# Fitting a minibinder to a PPOX class F420-dependent oxidoreductase

The surface this binder covers is made mostly of loops, with a little helix and strand, and displays aromatic rings, methionines, prolines and exposed backbone. It belongs to a PPOX class F420-dependent oxidoreductase from Actinomycetes. An 80-residue minibinder lays its β-strands across it.

Target sequence: MSGLPRELRDLIASGPMAHLSTINADGSPQVTVVWIGLDGDDLVSGHMSWLAKLRNIERDPRVVLSFDAPRVPGVFLNEYAALRARAAVQPSDDAWNLLNRLAKVYMSPDAEFPAPKGPGYVVRYSVERIGGVGPWASTSN

Starting binder sequence: MTKFYFILFKVEGNKLVRVASGYDITDAQKELDLKDEYVLRAVGFDDNGNQALAQVPLSPKESLEDKIAEVVDEIKEEMS

Structure prediction before any mutation:
């Protein structure tokens, strides 16, 4: 029953714009857009190629994920979540299936992930701190 | 070669409600309501299955075709 606040789970399930920050070999940041899903209390992403972000995570598992809530017209401050997490990359025969599940969210319920099936990679994110602006950024001590 | 899939959302309160989606949504221009606000999302895919995502606001008086070009350009910059 512990884990992510319900409001954050709802945001993640809605297919939000999500940015993943990783640490390059020289210590500089890299940021990319990523599709994010839930698996229990963890976050997951799927990838069909071995990318720089995956090499970064393999070398240094510290990451940040940020999510924008939908813009509300007439409101000046948009809500967002900022998560400090540790990430782990695993080769996986289920990466395509994960991406296809997320296509139903990020594209449409009748969409299919438009790439050939095959082996890929799954990244699992264990959330350590929740911040940002919104109901998920409670003032807990 | 990058392909593009589009989703048109209507803004309803603090939520986005999908009103059209597909590889060609230019016909949705006629469905825009002048009293509503919209968000256009594009998803780009390359031949290796890498994806990129971009969103732009869309007012009903704006050309959907022009906004499609705008959001496609954002993805092309991100993927190049």

All structures and effects on binding described here come from computational prediction, not from experiment. Each design is made from, and compared with, the best one so far, called the template.

## The face of the sheet

What do valine in place of the binder's Arg18 and tyrosine in place of its Phe45 do to target engagement?

Predicted engagement is far weaker, so the starting design remains the template. There, Arg18 on strand 2 rests against the target's Ser108, while Phe45 on strand 3 sits among the target's Trp35, Met107, Phe113 and Pro114. The altered binder cannot be placed reliably, and this design cannot separate the two effects.

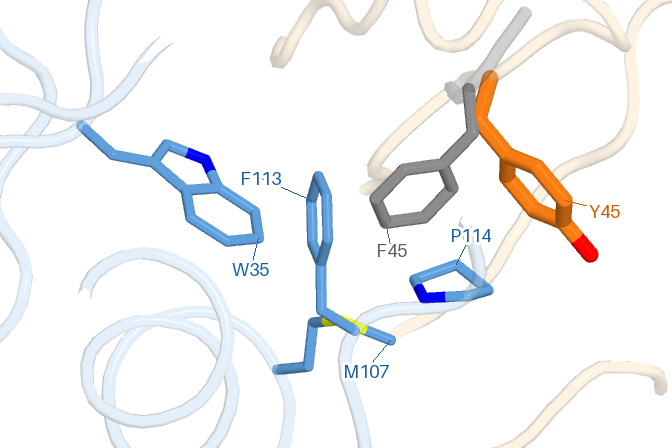
Tyrosine in place of Phe45, laid onto the template's pose near target Trp35, Met107, Phe113 and Pro114, with the old side chain gray, the new one orange and target residues blue. These views use one predicted model apiece and draw its polar contacts as dashes; some don't hold up in repeat predictions, and the text doesn't count them.

Are phenylalanine in place of Gln51 and glutamate in place of Leu53 bad news for binding?

No, predicted binding rises, and both enter the template. On strand 4, Phe51 keeps glutamine's contact with the target's Trp35 and adds its Phe113, plausibly because a ring suits these aromatic neighbours. Glu53 retains the target's Met17 and Val33 but loses Tyr106, and the binder's Arg41 now also meets Met17. Neither substitution can yet take the credit.

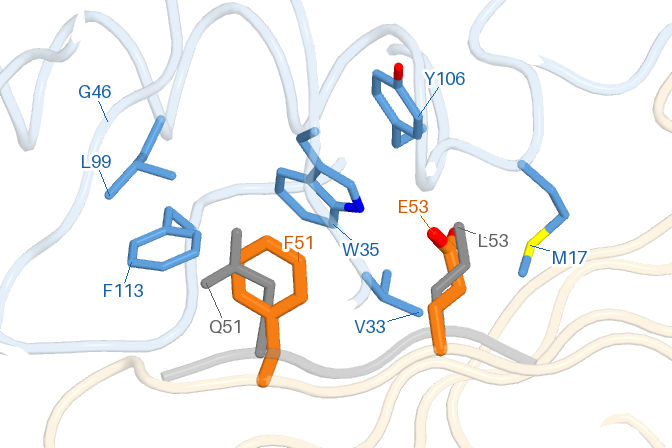
Phenylalanine in place of Gln51 and glutamate in place of Leu53, with target Met17, Val33, Trp35, Tyr106 and Phe113.

Is tryptophan in place of both Asn50 and Phe51 affinity-enhancing, affinity-reducing or affinity-neutral?

Strongly affinity-reducing, by prediction, and the template stands. Its Asn50, on strand 4, hydrogen-bonds to the target's Ser49, while Phe51 lies against the target's Trp35 and Phe113. Adjacent tryptophans may be too bulky here, though no dependable complex emerges to confirm it.

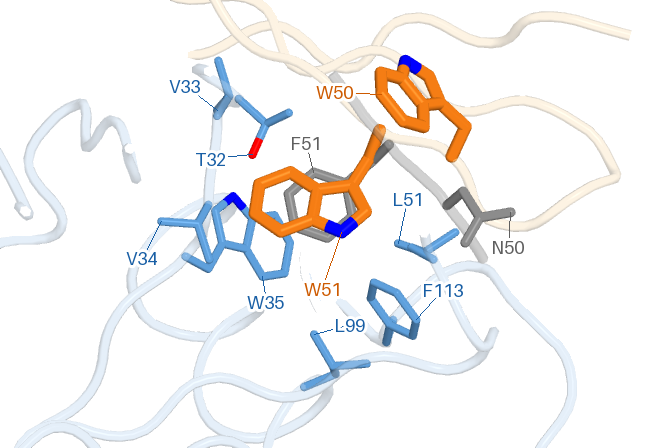
Tryptophan in place of Asn50 and Phe51, with target Val33, Val34, Trp35 and Phe113.

How does engagement respond to lysine in place of Arg41 and alanine in place of Phe51?

It is expected to fall steeply, and neither is kept. Arg41 on strand 3 hydrogen-bonds to the backbone of the target's Gly15 and touches its Met17. Lysine keeps the charge without arginine's broad hydrogen-bonding group, and alanine offers no ring to the target's Trp35 and Phe113. Either loss could matter, and the new binding mode is uncertain.

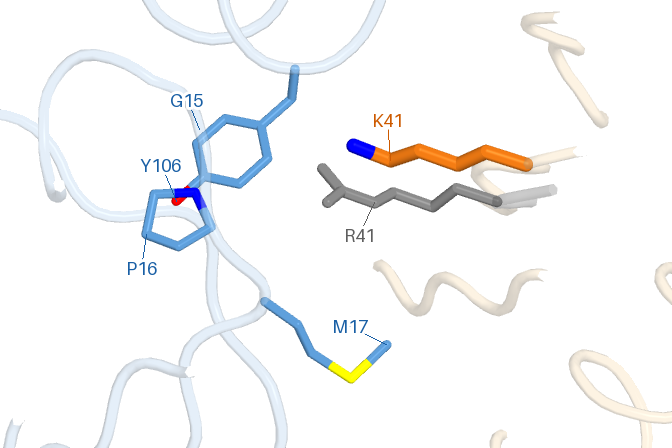
Lysine in place of Arg41, with target Gly15, Pro16, Met17 and Tyr106.

## Strand 2 and the loop before it

Does binding suffer with histidine in place of the binder's Asn14 and phenylalanine in place of its Lys15?

Yes, modelled binding suffers badly, and both are dropped. Asn14 in the loop only grazes the target's Pro70 and Val72, and Lys15 on strand 2 just brushes that proline. Such faint contacts do not explain so large a loss, and the design has no trustworthy placement to inspect.

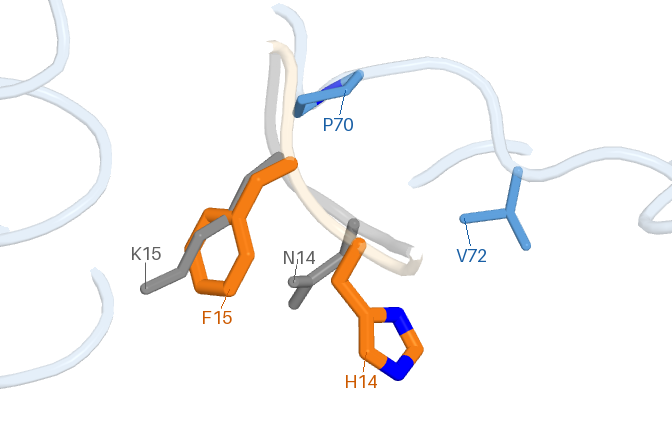
Histidine in place of Asn14 and phenylalanine in place of Lys15, laid onto the template's pose near target Pro70 and Val72.

Does methionine in place of Arg18 enhance affinity, reduce it or leave it alone?

It greatly reduces computed affinity, so arginine stays. In this template, Arg18 hydrogen-bonds to the backbone of the target's Val105 and Met107 and leans on its Ser108. Methionine still reaches Ser108 but cannot donate those bonds, a likely reason for the decline. Elsewhere, binder Tyr5 settles against target Ser108, binder Arg41 leaves target Met17, and binder Glu53 leaves target Val33.

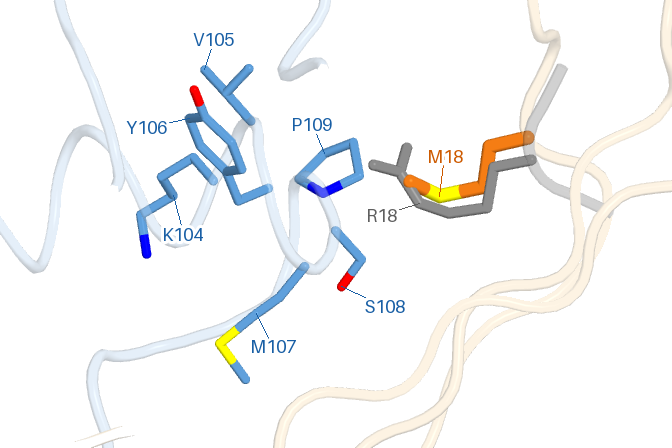
Methionine in place of Arg18, with the target stretch from Lys104 to Pro109.

What follows for engagement from phenylalanine in place of the binder's Leu16 and lysine in place of its Glu31?

Stronger engagement is predicted, and both join the template. Phe16 on strand 2 covers the target's Pro70, as leucine does. Position 31, on the binder's first helix, has no lasting contact with the target with either side chain. Aromatic rings often stack well on proline, but the unchanged contacts leave this gain unexplained.

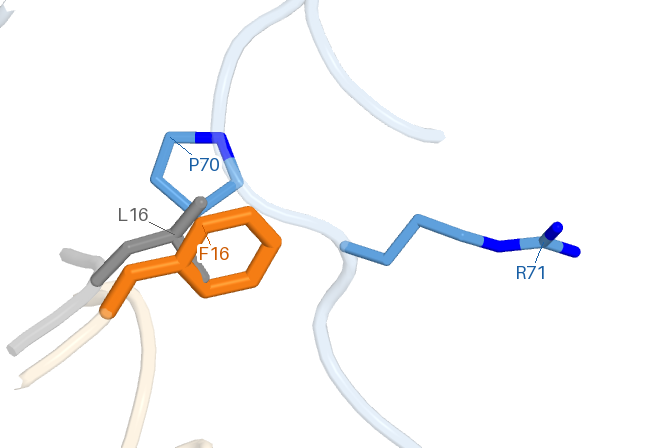
Phenylalanine in place of Leu16, with target Pro70 and Arg71.

## Around the target's Trp35, Met107 and Met17

Is it bad news for binding to put tyrosine in place of Phe45 and glutamate in place of Ala54?

Yes, predicted binding drops sharply, and the template is unchanged. Tyr45 keeps the target's Pro114 but loses its Trp35, Met107 and Phe113. Position 54 on strand 4 merely skims the target's Met17 either way, while the binder's Arg41 loses that methionine. The contacts point toward tyrosine as the cause without isolating it.

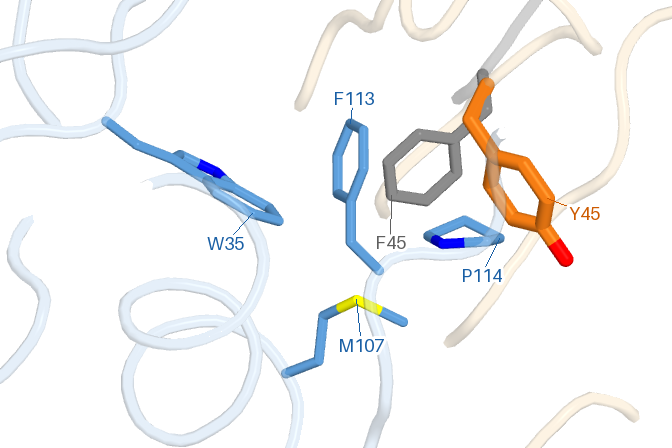
Tyrosine in place of Phe45, with target Trp35, Met107, Phe113 and Pro114.

Taken alone, is tyrosine in place of Phe45 enhancing, reducing or neutral for affinity?

Heavily reducing, according to the prediction, so Phe45 remains. An added hydroxyl is enough to leave the binder without a credible position. The nonpolar cluster of the target's Trp35, Met107, Phe113 and Pro114, which surrounds phenylalanine, probably offers that hydroxyl too little room or no bonding partner.

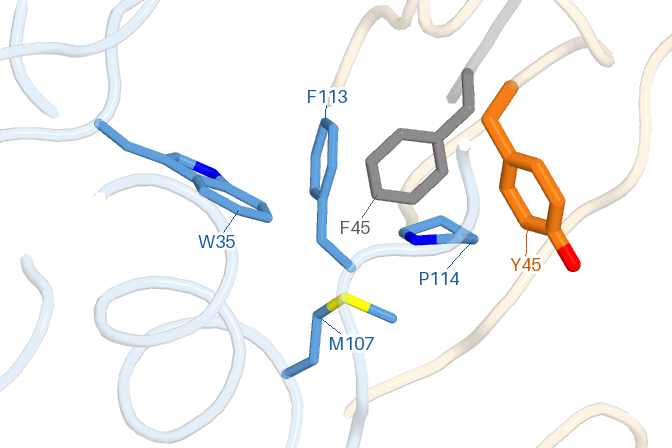
Tyrosine in place of Phe45, beside target Trp35, Met107, Phe113 and Pro114.

What happens to engagement with leucine back in place of Glu53?

Modelled engagement weakens, and glutamate is retained. Leucine keeps the target's Met17 but trades its Val33 for Trp35. The binder's Arg41 gains a hydrogen bond to the backbone of target Tyr106 and loses Met17. A more hydrophobic side chain is evidently not enough, and glutamate's longer reach may fit better.

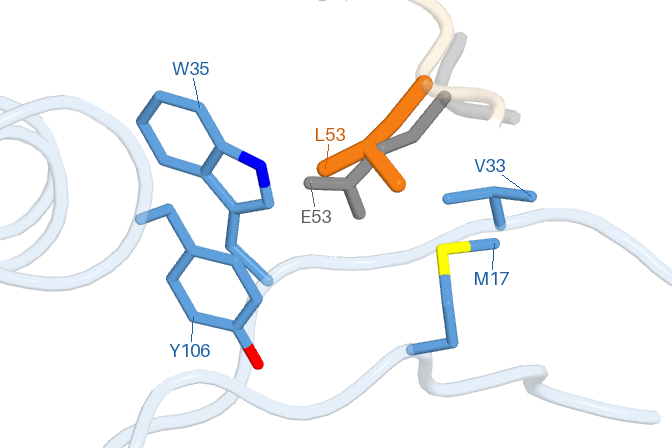
Leucine in place of Glu53, with target Met17, Val33, Trp35 and Tyr106.

Do glutamate in place of the binder's Phe16 and lysine in place of its Glu53 hurt binding?

Yes, expected binding is much poorer, and neither is adopted. One puts a charge where a ring covers the target's Pro70, and the other reverses the charge beside the target's Met17 and Val33. Either could be costly against these nonpolar partners, but the complex is too uncertain to say which.

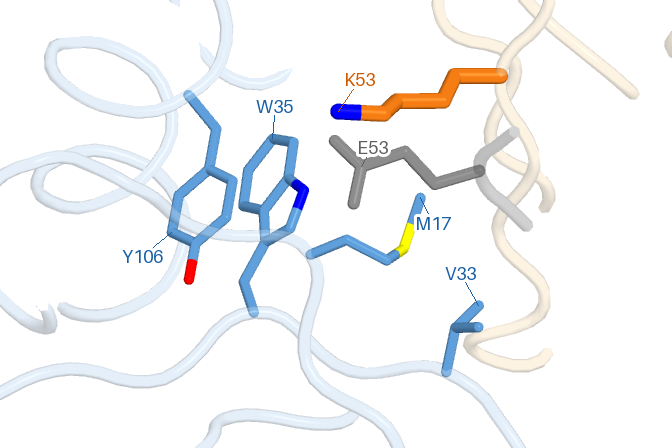
Lysine in place of Glu53, with target Met17, Val33, Trp35 and Tyr106.

How should glutamine in place of Ile7, together with leucine in place of Ala52, be classed for affinity?

As markedly reducing in the model, so both are discarded. Ile7 on strand 1 makes a hydrophobic contact with the target's Met107, and Ala52 on strand 4 scarcely reaches its Val33. Polarity at the first site or bulk at the second might be responsible. No reliable arrangement is found for the new design.

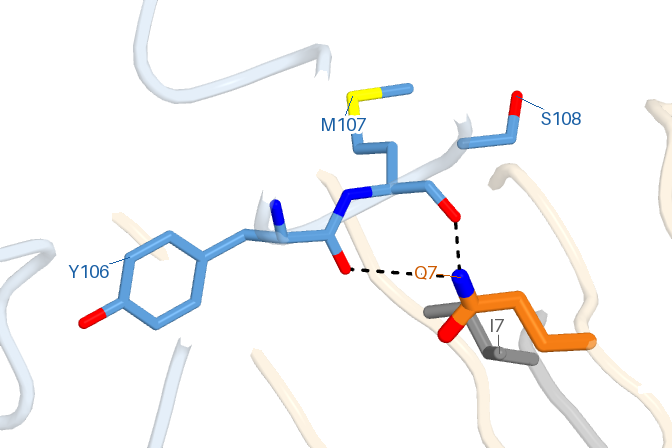
Glutamine in place of Ile7, with target Tyr106, Met107 and Ser108.

What is the consequence for engagement of isoleucine in place of Phe51?

Computed engagement is far weaker, and phenylalanine stays. Isoleucine still touches the target's Trp35 and Phe113, so the identity of the partners does not explain the loss. A branched aliphatic group presumably fits them less well than a flat aromatic face.

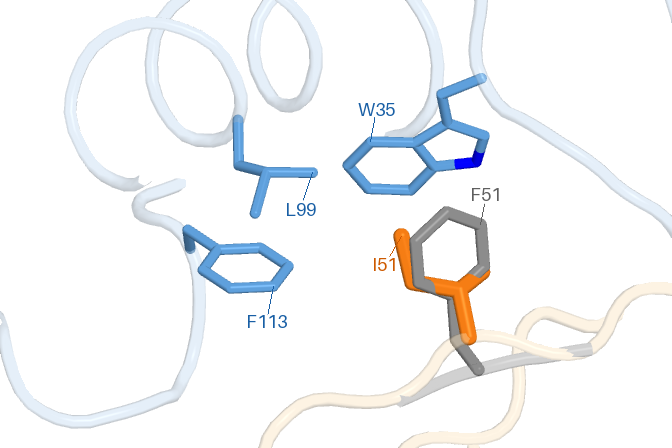
Isoleucine in place of Phe51, with target Trp35, Leu99 and Phe113.

Is tyrosine in place of Arg41 bad news for binding?

Yes, very bad news for predicted binding, and arginine is kept. The template's Arg41 bonds to the backbone of the target's Gly15 while lying along its Met17. A rigid, neutral ring probably cannot reproduce that flexible reach to the backbone, although the tyrosine design gives no convincing pose to check.

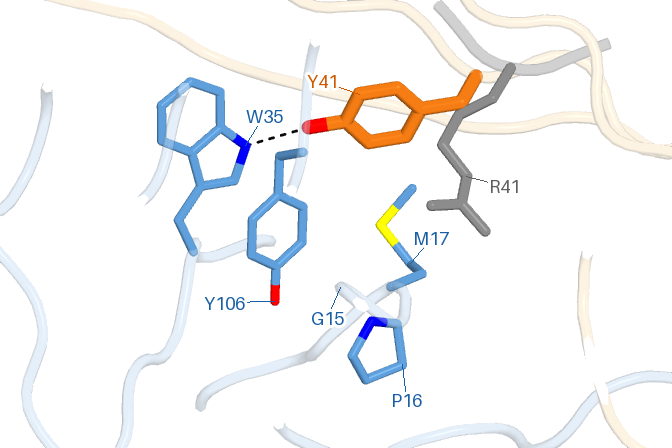
Tyrosine in place of Arg41, with target Gly15, Pro16, Met17, Trp35 and Tyr106.

Is methionine in place of Glu53 affinity-enhancing, affinity-reducing or affinity-neutral?

Affinity-enhancing, by prediction, and this design becomes the template. Met53 holds on to the target's Met17 and Val33 and adds its Trp35 and Tyr106. The binder's Arg41 exchanges its Met17 contact for a hydrogen bond to the Tyr106 backbone. Methionine seems to combine glutamate's reach with leucine's nonpolar character, in an unbranched chain that can adapt to the site.

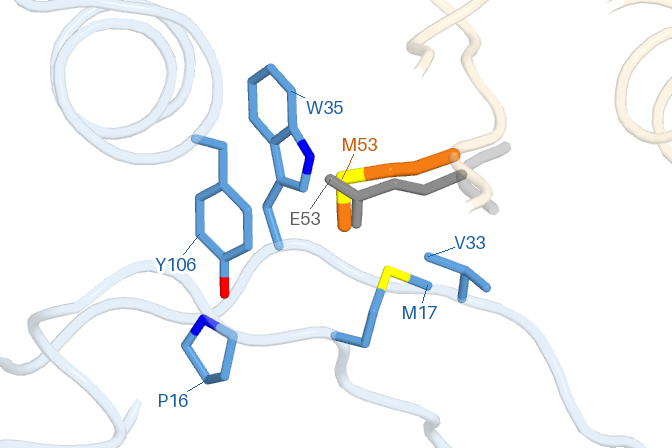
Methionine in place of Glu53, with target Pro16, Met17, Val33, Trp35 and Tyr106.

## Beside the target's Pro70

How does engagement fare with leucine back in place of the binder's Phe16?

Essentially no change is predicted, and the template keeps phenylalanine. Both side chains rest on the target's Pro70, so a ring appears unnecessary. The binder's Lys31 may therefore have contributed to the earlier paired gain, but it is not tested alone and position 53 has since changed.

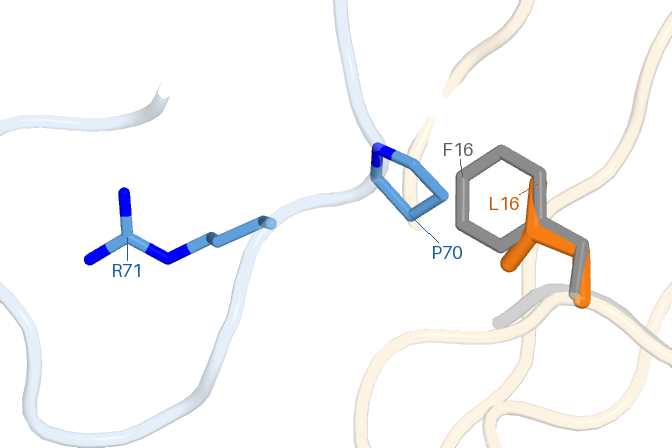
Leucine in place of Phe16, with target Pro70 and Arg71.

## Along strand 4

Does serine in place of Phe51 spell trouble for binding?

Yes, modelled binding falls a long way, and serine is not carried forward. Phenylalanine reaches the target's Trp35 and Phe113, whereas serine keeps no consistent contact. It is probably too short and too polar for this aromatic patch.

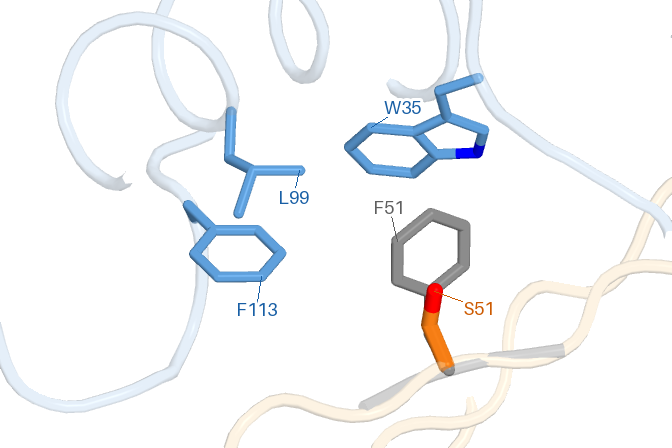
Serine in place of Phe51, with target Trp35, Leu99 and Phe113.

Do leucine in place of Asn50 and tryptophan in place of Ala54 enhance, reduce or preserve affinity?

They reduce expected affinity, and the template holds. Leu50 gives up the hydrogen bond to the target's Ser49 for contacts with its Val33, Val34 and Trp35. Trp54, like alanine, hardly meets the target's Met17. Binder Glu37 gains target Pro73, and binder Asn48 touches and hydrogen-bonds to Ser49. However, binder Val43 and Phe51 both lose Trp35, and Phe51 also loses target Phe113. The new contacts apparently displace more valuable ones.

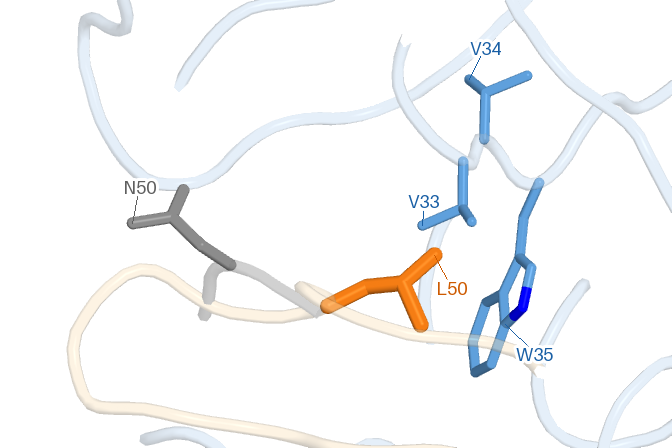
Leucine in place of Asn50, with the old binder laid onto the new pose near target Val33, Val34 and Trp35.

What does histidine in place of Phe51 mean for engagement?

Weaker engagement is predicted, so Phe51 remains. Histidine maintains contact with the target's Trp35 but not its Phe113. The setback is milder than with isoleucine or serine, suggesting that a smaller, more polar ring does part of phenylalanine's job.

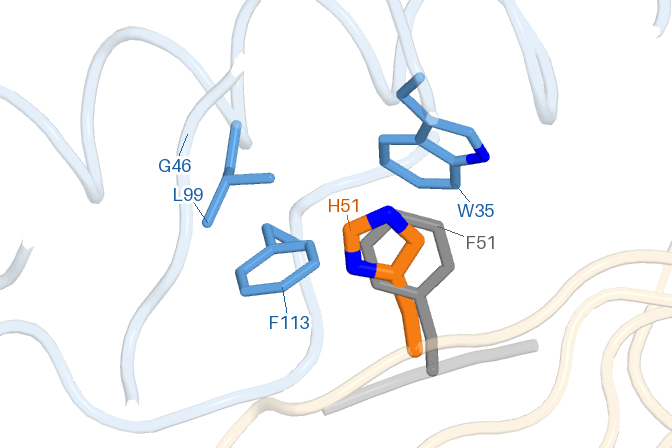
Histidine in place of Phe51, with target Trp35, Gly46, Leu99 and Phe113.

## The whole interface

The best design carries phenylalanine in place of Leu16, lysine in place of Glu31, phenylalanine in place of Gln51 and methionine in place of Leu53. It is predicted to bind far better than the starting design, and its interface is modelled with confidence.

Its sequence: MTKFYFILFKVEGNKFVRVASGYDITDAQKKLDLKDEYVLRAVGFDDNGNFAMAQVPLSPKESLEDKIAEVVDEIKEEMS

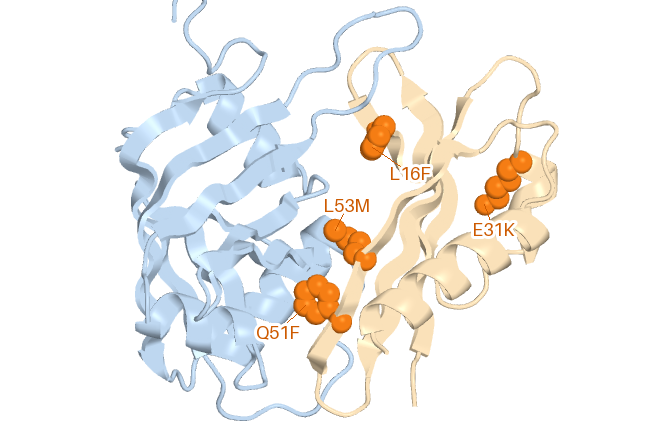
The whole final complex, with the target pale blue, the binder pale orange and side chains that differ from the start as orange spheres.

The predictions favor a hydrophobic centre around the target's Trp35, with phenylalanine at binder positions 45 and 51 and a long, flexible methionine at 53. They also favor arginine at binder positions 18 and 41, where it hydrogen-bonds to target backbone, at Met107 for the former and at Gly15 and Tyr106 for the latter. Either leucine or phenylalanine serves at binder position 16. The binder's Ile7 and Asn50 look worth keeping, although that evidence comes only from paired substitutions.

They disfavor a hydroxyl on the ring at binder position 45, smaller or nonaromatic side chains at 51, and replacing either arginine. Added hydrophobic bulk along strand 4 is not reliably rewarded, and new contacts seem worth having only when they leave the aromatic contacts with the target's Trp35 and Phe113 intact.